# Computed mutational scan of a minibinder against a single-stranded DNA-binding protein

## Starting design and its placement

The target was a single-stranded DNA-binding protein from Comamonadaceae, possibly only one domain of it. The binder was a 66-residue minibinder with three helices. Every structure and every outcome below was computed, not measured, so statements about binding are predictions.

Target sequence: MNLNKVQLIGRLGRKPEIRTFPNGGKVANVSIATTEKWKDRESGQIREHTEWHDLAFNGRLADLVGENLDKGSLVYVEGSLRTRKWKDRETGLDRSKTEVAVDSVQFGPATNPNTRNQERSQADDHGYGYVGDPNLDERAPF

Starting design: GYEPYYSRAEARRIMREILERGSPASRRFLRHLLRKLGPLGTAQAFGAIALTADMMLEEDRRRRRQ

Structure prediction before any mutation:
Amino acid sequence: MNLNKVQLIGRLGRKPEIRTFPNGGKVANVSIATTEKWKDRESGQIREHTEWHDLAFNGRLADLVGENLDKGSLVYVEGSLRTRKWKDRETGLDRSKTEVAVDSVQFGPATNPNTRNQERSQADDHGYGYVGDPNLDERAPF
Amino acid sequence: GYEPYYSRAEARRIMREILERGSPASRRFLRHLLRKLGPLGTAQAFGAIALTADMMLEEDRRRRRQ
């Protein structure tokens, strides 16, 4: 038994670039920015940190994100950590890159009216009714 | 030291505002997040969820002014 699970909420750093392999396989690679904010208790100064994560979308997901997402698109993704390894052609050195192999994506609200169909992506998921969500009750640990 | 940017109470108010007055897309996205994270995940990530919700709320308000 094992668990390799990543969940990220953030905005894409650029429009996803689709690559098609000779066998017809497709991948889209793009980075996602996650941002944390906090406050320095003593000074009251607001602090931020942004972390970038590399995403890989394969097959149908590559088409979906490439056709519907742009720089700045808000998404929720789930996937697993995967490390790619290769030899740098110019230096001969071994290289590696850890990325999130995405297995599901939910698009956030579109910022461009012409892309509203993206809001239904992957997700014929209409969500739960608000009344039954325990996270919005006063009893939530949050 | 440092403290969270949003208090728990502030985060709850922002989320409630989205669920009551947000666009259909914003409500759907927030509900999806809460469902996927569950009670424990939501508690662990309340700052990130609140930041996301706050940004969606501002965007929804901006659209209504057009």

In the starting model, binder helix 2 crossed the target's strands. Binder F29 lay against target L74, V75, Y76, Q106, F107, G108 and P109, while L33 covered I9 and Y76. Binder K36 formed a salt bridge with target E78. The binder's N-terminal loop ran beside target K37 to R41, and helix 3 reached T35, K37, I9, L74 and P109. Several binder residues, among them R8 and T42, also touched target F142.

Each mutant below was compared with the working design, meaning the best design up to that point.

## R8S and L33F

Binder R8, on helix 1, touched target F142. L33, on helix 2, sat against I9 and Y76. The double mutant was inferior by the score, so the working design was kept. S8 lost its contact, whereas F33 still met I9 and Y76. The larger phenylalanine may have fitted less well there, but the pair does not separate the two effects.

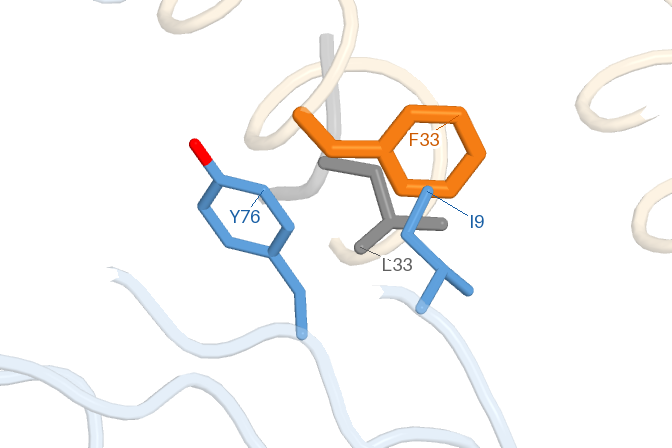
L33F close-up, with the old side chain in gray, the new one in orange and target I9 and Y76 in blue. Each close-up shows one of several predicted models, with close polar atoms joined by dashes; a bond that most other predictions lack is treated as absent in the text.

## F29Y and R31M

F29 occupied the center of the helix 2 contact, from target L74 to P109, and R31 only grazed Y130. Computed binding went down sharply, and neither mutation was retained. Y29 kept most of the surface and its side chain gained hydrogen bonds to the backbone of V75 and Y76, while M31 touched nothing steadily. A likely cost was placing a polar hydroxyl in a largely nonpolar contact.

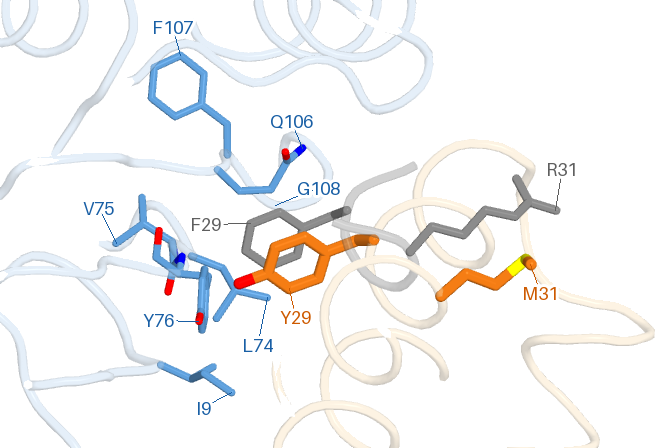
F29Y and R31M close-up, with target I9, L74, V75, Y76, Q106, F107 and G108.

## F29L and P39Q

The same F29 was replaced by leucine, together with P39 at the end of helix 2, which brushed target P141. Computed binding was essentially unchanged, and the working design stood. L29 touched only L74, Q106 and G108, and Q39 had no steady contact; elsewhere, binder M55 reached target R11. Leucine, though smaller, is still nonpolar, which may be why the loss of contacts was tolerated.

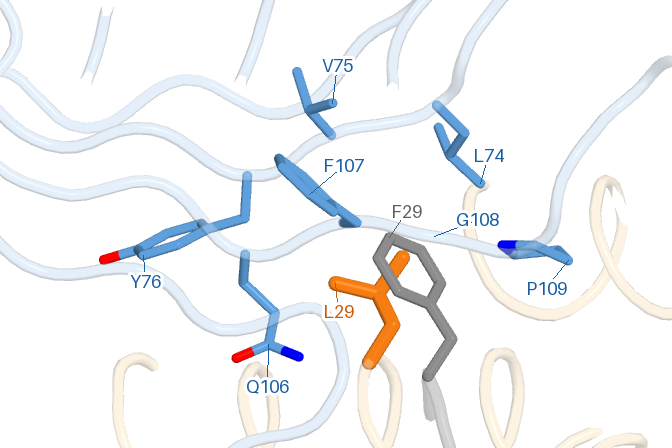
F29L close-up, with target L74, V75, Y76, Q106, F107, G108 and P109.

## E3D and E59A

Binder E3, in the N-terminal loop, paired backbone to backbone with target K39 and lay along its side chain. E59, on helix 3, lightly touched T111. The mutant scored level with the working design, which was not replaced. D3 kept the backbone pairing and formed a salt bridge with target R41, while A59 lost its faint contact. Aspartate preserved the negative charge beside a basic stretch, a plausible reason for the small effect.

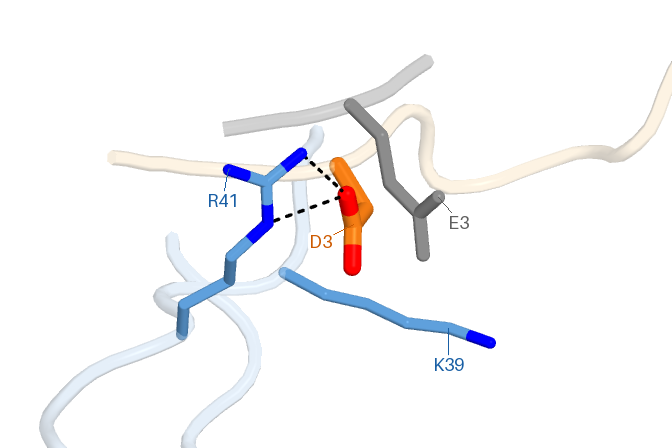
E3D close-up, with target K39 and R41.

## R28Q and R35Y

Both arginines were on helix 2 and made only marginal contacts, R28 with target E119 and R35 with Y128. The mutant was predicted to bind about as well as before, and the working design was unchanged. Q28 made no steady contact, Y35 rested on Y130, and the pose shifted. The new aromatic contact brought no clear benefit, perhaps because it lay at the edge of the interface.

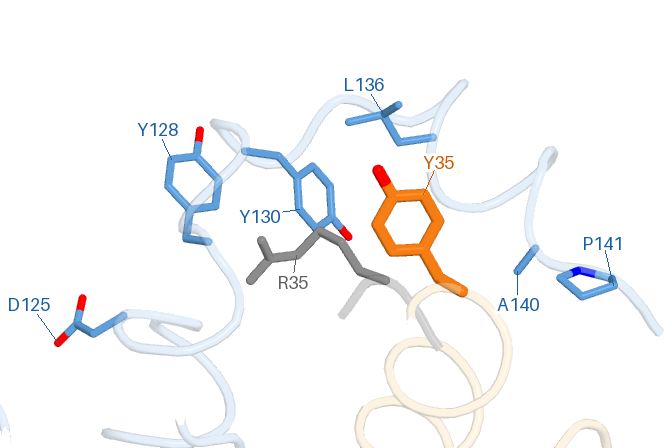
R35Y close-up, with target D125, Y128, Y130, L136, A140 and P141.

## R31L and R63K

R31 grazed target Y130, and the side chain of R63, near the end of helix 3, hydrogen-bonded to the backbone of A110. No clear change in computed binding followed, and neither mutation was carried forward. L31 made no steady contact; K63 kept the hydrogen bond and also touched T111. Lysine, like arginine, is long and positively charged, which probably explains the tolerance at position 63.

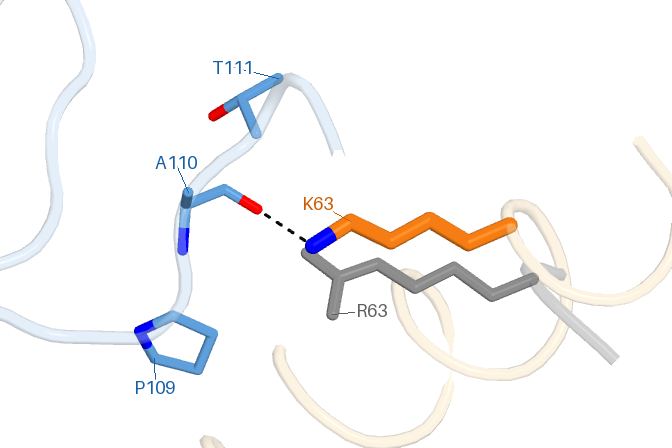
R63K close-up, with target P109, A110 and T111.

## H32Y and L34N

H32 lay against target Y76 and Q106, while L34 came close to L136. The pair was predicted to weaken binding greatly, and the working design was kept. Y32 still met Y76 and Q106, and N34 only skimmed P141. The pose moved, however, and F29 lost V75, L51 lost K37 and M56 lost L74. That wider loss may account for the drop, though not for which mutation caused it.

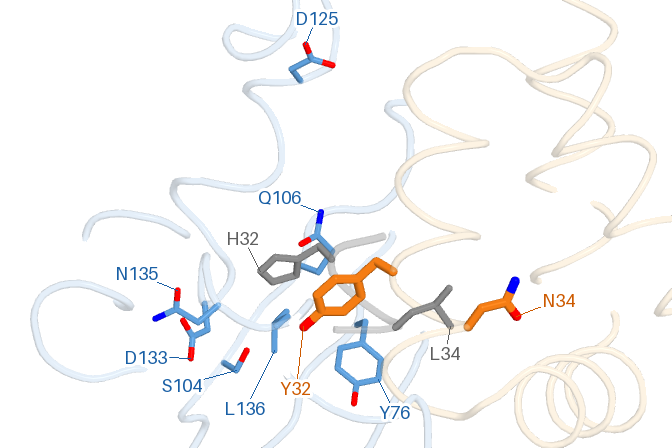
H32Y and L34N close-up, with target Y76, S104, Q106, D125, D133, N135 and L136.

## I18M and T42S

I18, on helix 1, made no steady contact with the target, and T42, in the loop before helix 3, touched F142. This double mutant was superior by the score and became the working design, now carrying M18 and S42. M18 remained without contact and S42 lost F142. Elsewhere, binder L37 gained target I9 and Y76, while E3 lost its packing against K39 and L51 lost T35. The added nonpolar contact at L37 may have helped, but nothing shows how either mutation produced it.

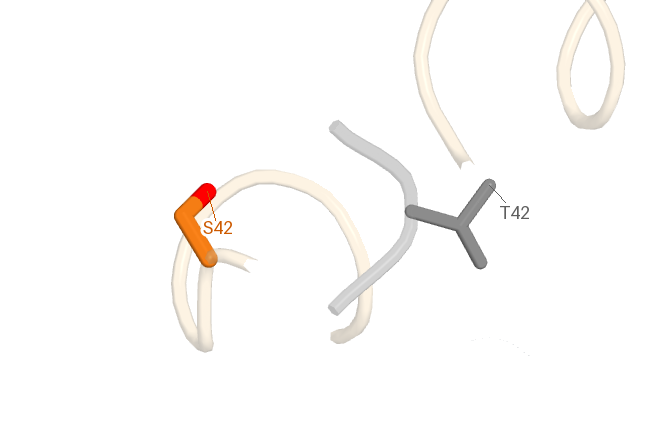
T42S close-up, with the old binder laid onto the new pose; no target residue is close enough to be drawn.

## Y5E and L37S

Binder Y5, in the N-terminal loop, covered target K37 and I46. L37, on helix 2, now touched Q7, I9 and Y76. Computed binding fell by a large margin, and the working design kept both original residues. E5 held on to K37 only, S37 had no steady contact, and the pose shifted, with K36 packing against E78. Exchanging nonpolar surface for charged and small polar side chains probably contributed, in shares that cannot be assigned.

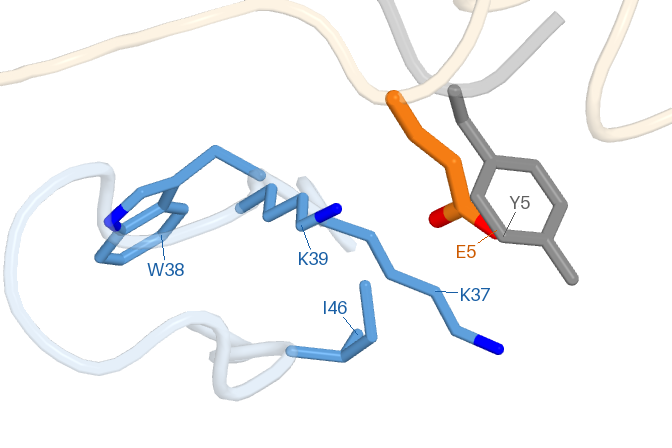
Y5E close-up, with target K37, W38, K39 and I46.

## G1N and R28H

G1 paired through its backbone with target R41, and R28 had no steady contact in the working design. The mutant came out level, so neither change was adopted. N1 retained the backbone pairing. The side chain of H28 hydrogen-bonded to the backbone of H126 and lay against G127. Because the pairing at position 1 used the backbone, the side chain there probably mattered little.

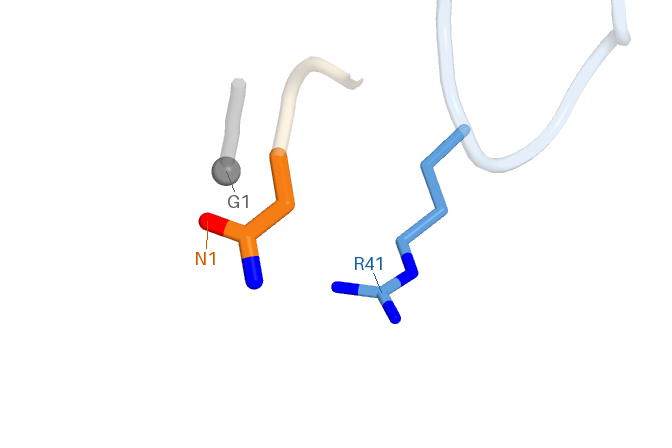
G1N close-up, with target R41.

## Y5R and L34H

Y5 again covered target K37 and I46, and L34 approached L136. The combination was computed to be strongly unfavorable, leaving the working design in place. R5 still reached K37 and I46, but H34 touched nothing steadily. G1 lost its pairing with R41, L37 lost I9 and T52 lost L74. Arginine brought positive charge close to target K37, a possible penalty, although L34H could also have contributed.

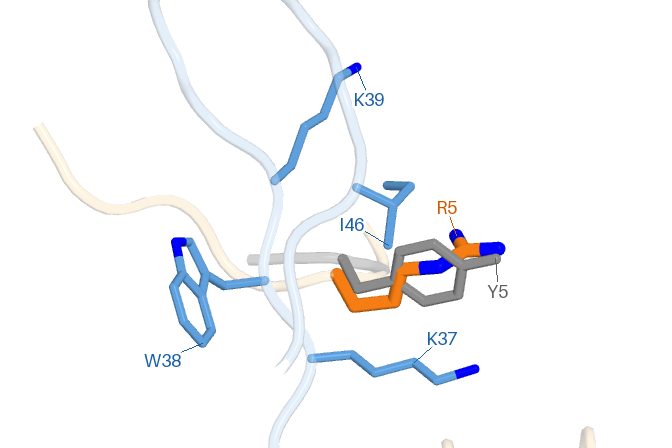
Y5R close-up, with target K37, W38, K39 and I46.

## Y2Q and R35V

Y2 lay against target W38, and R35 had no steady contact. Computed binding stayed about where it was, and the working design was not changed. Q2 still rested on W38, and V35 touched Y130. Glutamine was apparently long enough to keep the one contact that tyrosine had made.

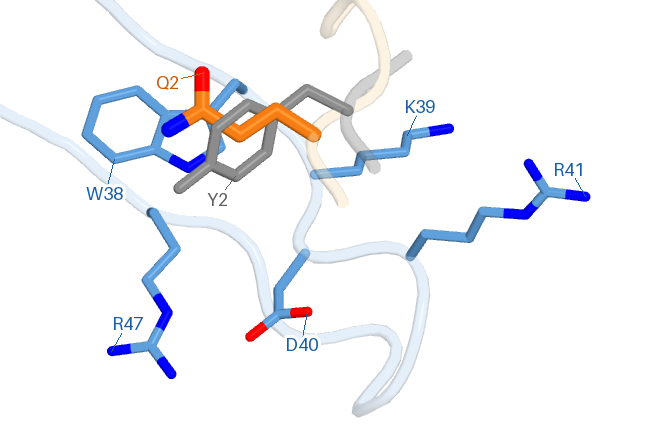
Y2Q close-up, with target W38, K39, D40, R41 and R47.

## A25T and L37F

A25, at the start of helix 2, touched target P109, and L37 met Q7, I9 and Y76. The mutant was predicted to weaken binding, and neither mutation was kept. T25 still touched P109, while F37 kept Q7 and Y76 but lost I9. The pose shifted and E3 lost R41. The bulkier ring may have been harder to accommodate than leucine, though A25T was not tested apart from it.

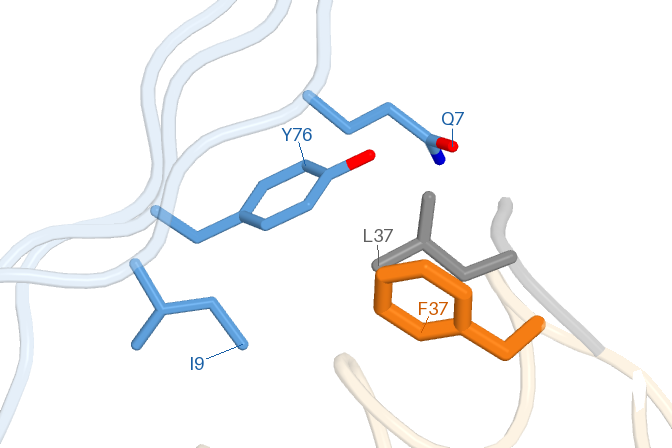
L37F close-up, with target Q7, I9 and Y76.

## R8M and H32L

R8 touched target F142, and H32 lay on Y76 and Q106. The result was a near tie, and the working design remained as it was. M8 lost F142, and L32 kept only Q106. The pose shifted, and the side chain of R63 hydrogen-bonded to the backbone of T111. Losing the contact with F142 apparently cost little.

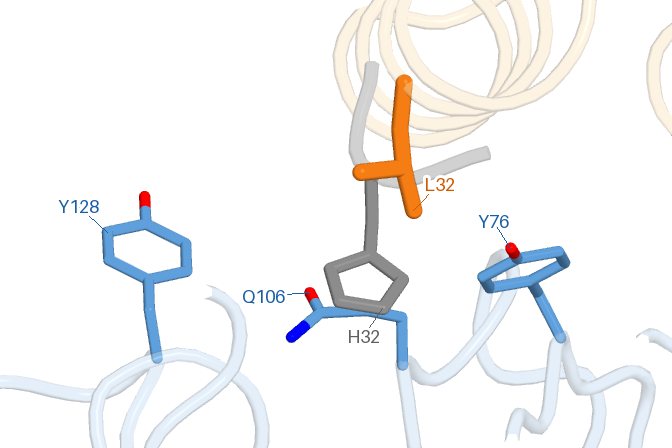
H32L close-up, with target Y76, Q106 and Y128.

## L33F and R63Y

L33 covered target I9 and Y76, and the side chain of R63 hydrogen-bonded to the backbone of A110. The mutant was far inferior by the score, and the working design was kept. The model gave no trustworthy placement for the binder, so new contacts could not be read. Tyrosine removed the positive charge at position 63, but L33F may equally have been responsible.

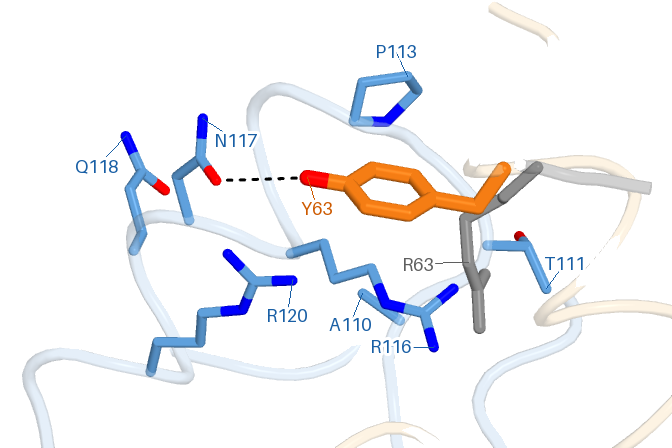
R63Y close-up, with target A110, T111, P113, R116, N117, Q118 and R120.

## F29I and K36Q

F29 spanned target L74 to P109, and K36 lay on Y76 while forming a salt bridge with E78. Computed binding dropped heavily, and both original residues stayed. Again the placement was too uncertain for contacts to be assigned. Glutamine has no charge with which to pair with E78, a plausible part of the loss, but the effect of F29I could not be separated.

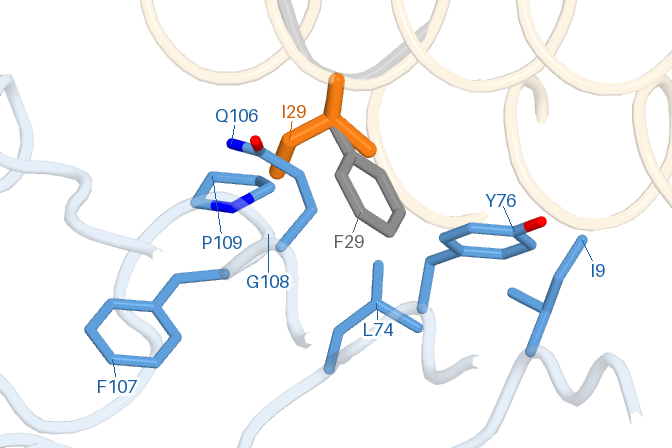
F29I close-up, with the variant laid onto the earlier design's pose and target I9, L74, Y76, Q106, F107, G108 and P109.

## S26E and G38L

S26, near the start of helix 2, just reached target P109, and G38, near its end, had no steady contact. The pair was predicted to strengthen binding, and E26 and L38 joined the working design. E26 lay more fully against P109, L38 still touched nothing, and K36 now packed against E78. E3 lost R41, and R63 lost its hydrogen bond to A110. The longer glutamate side chain may have helped at P109, but G38L was not isolated.

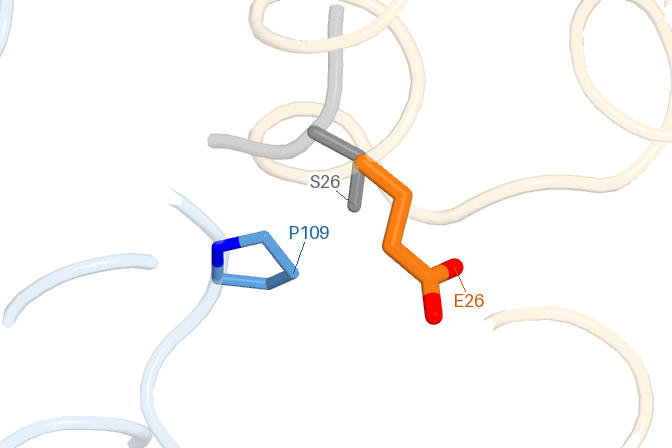
S26E close-up, with target P109.

## H32T and A48F

H32 now met target Y76, Q106 and Y130, and A48, on helix 3, came close to I9. Computed binding went down by a wide margin, so the working design was retained. T32 kept only Q106, F48 reached E36, and F29 lost I9. Threonine is smaller than histidine and covered less of the target, one possible cause alongside the bulky change at position 48.

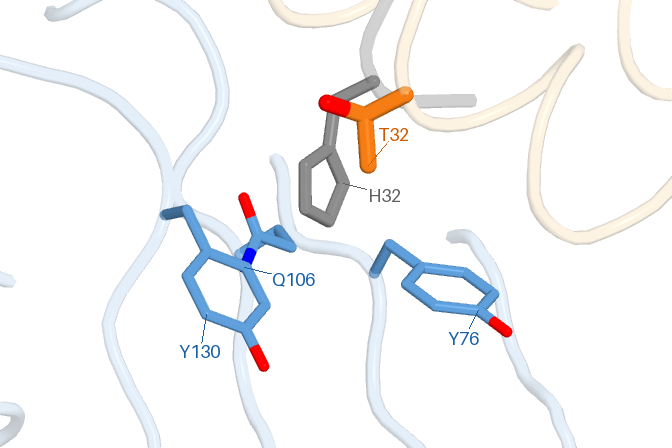
H32T close-up, with target Y76, Q106 and Y130.

## K36R and E59N

K36 contacted target Y76 and E78, with a salt bridge to E78, and E59 now formed a salt bridge with R11. The mutant was neither clearly better nor clearly worse, and the working design stood. R36 kept Y76 and the salt bridge but came near the like-charged K5, while N59 lost contact. Retaining the positive charge opposite E78 probably limited any effect at position 36.

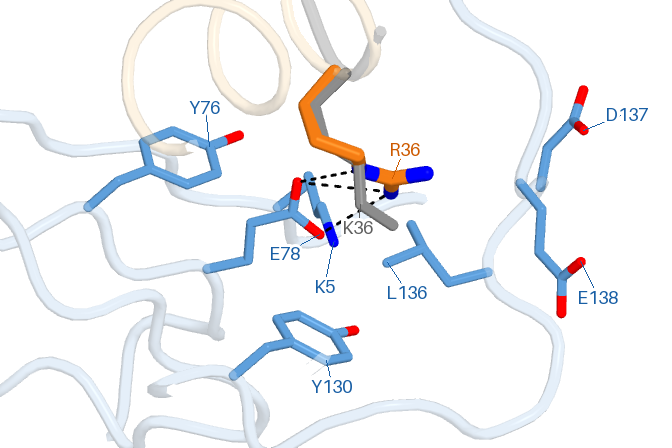
K36R close-up, with target K5, Y76, E78, Y130, L136, D137 and E138.

## Final design

The best design overall was the working design that carried I18M, T42S, S26E and G38L. It was computed to be far superior to the starting design, and its interface was modelled with confidence.

Final design: GYEPYYSRAEARRIMREMLERGSPAERRFLRHLLRKLLPLGSAQAFGAIALTADMMLEEDRRRRRQ

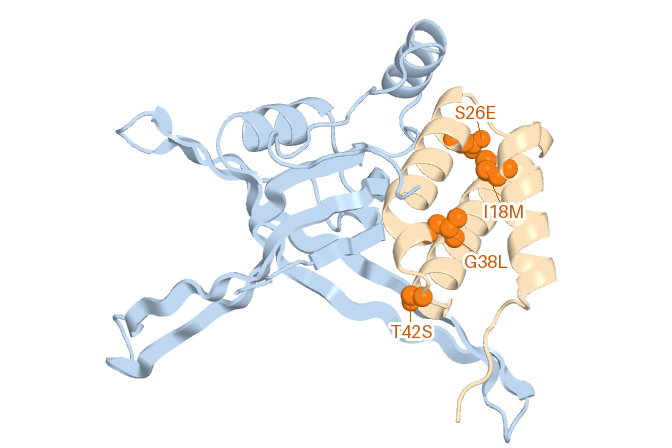
The whole final complex, with the target in pale blue, the binder in pale orange and the side chains that differ from the start as orange spheres.

## What this target wants from a binder

The predictions favored a nonpolar ridge on helix 2, set against target Q7, I9, L74, Y76 and the stretch from Q106 to P109. Position 29 suited phenylalanine, and leucine was tolerated; tyrosine and isoleucine appeared only in much weaker pairs. Leucine was favored at positions 33 and 37, since every pair that replaced it there scored worse, including those with the larger phenylalanine.

Position 36 favored a positive charge facing target E78, supplied by lysine or arginine. At position 63, lysine could stand in for arginine, while tyrosine appeared only in a failed pair. Tyrosine was the safest choice at position 5, beside target K37 and I46, as both charged replacements came with large losses, though never alone. Position 32 remained unsettled: leucine was tolerated, but tyrosine and threonine were in much weaker pairs.

Positions 1, 2, 3, 28, 35 and 59 accepted the changes tried, so they offer room for variation more than a clear route to improvement. The predictions advise against polar residues at position 34, with the caution that both examples had a second mutation. The two gains also came from pairs, so M18, S42, E26 and L38 are best kept together until each has been tested alone.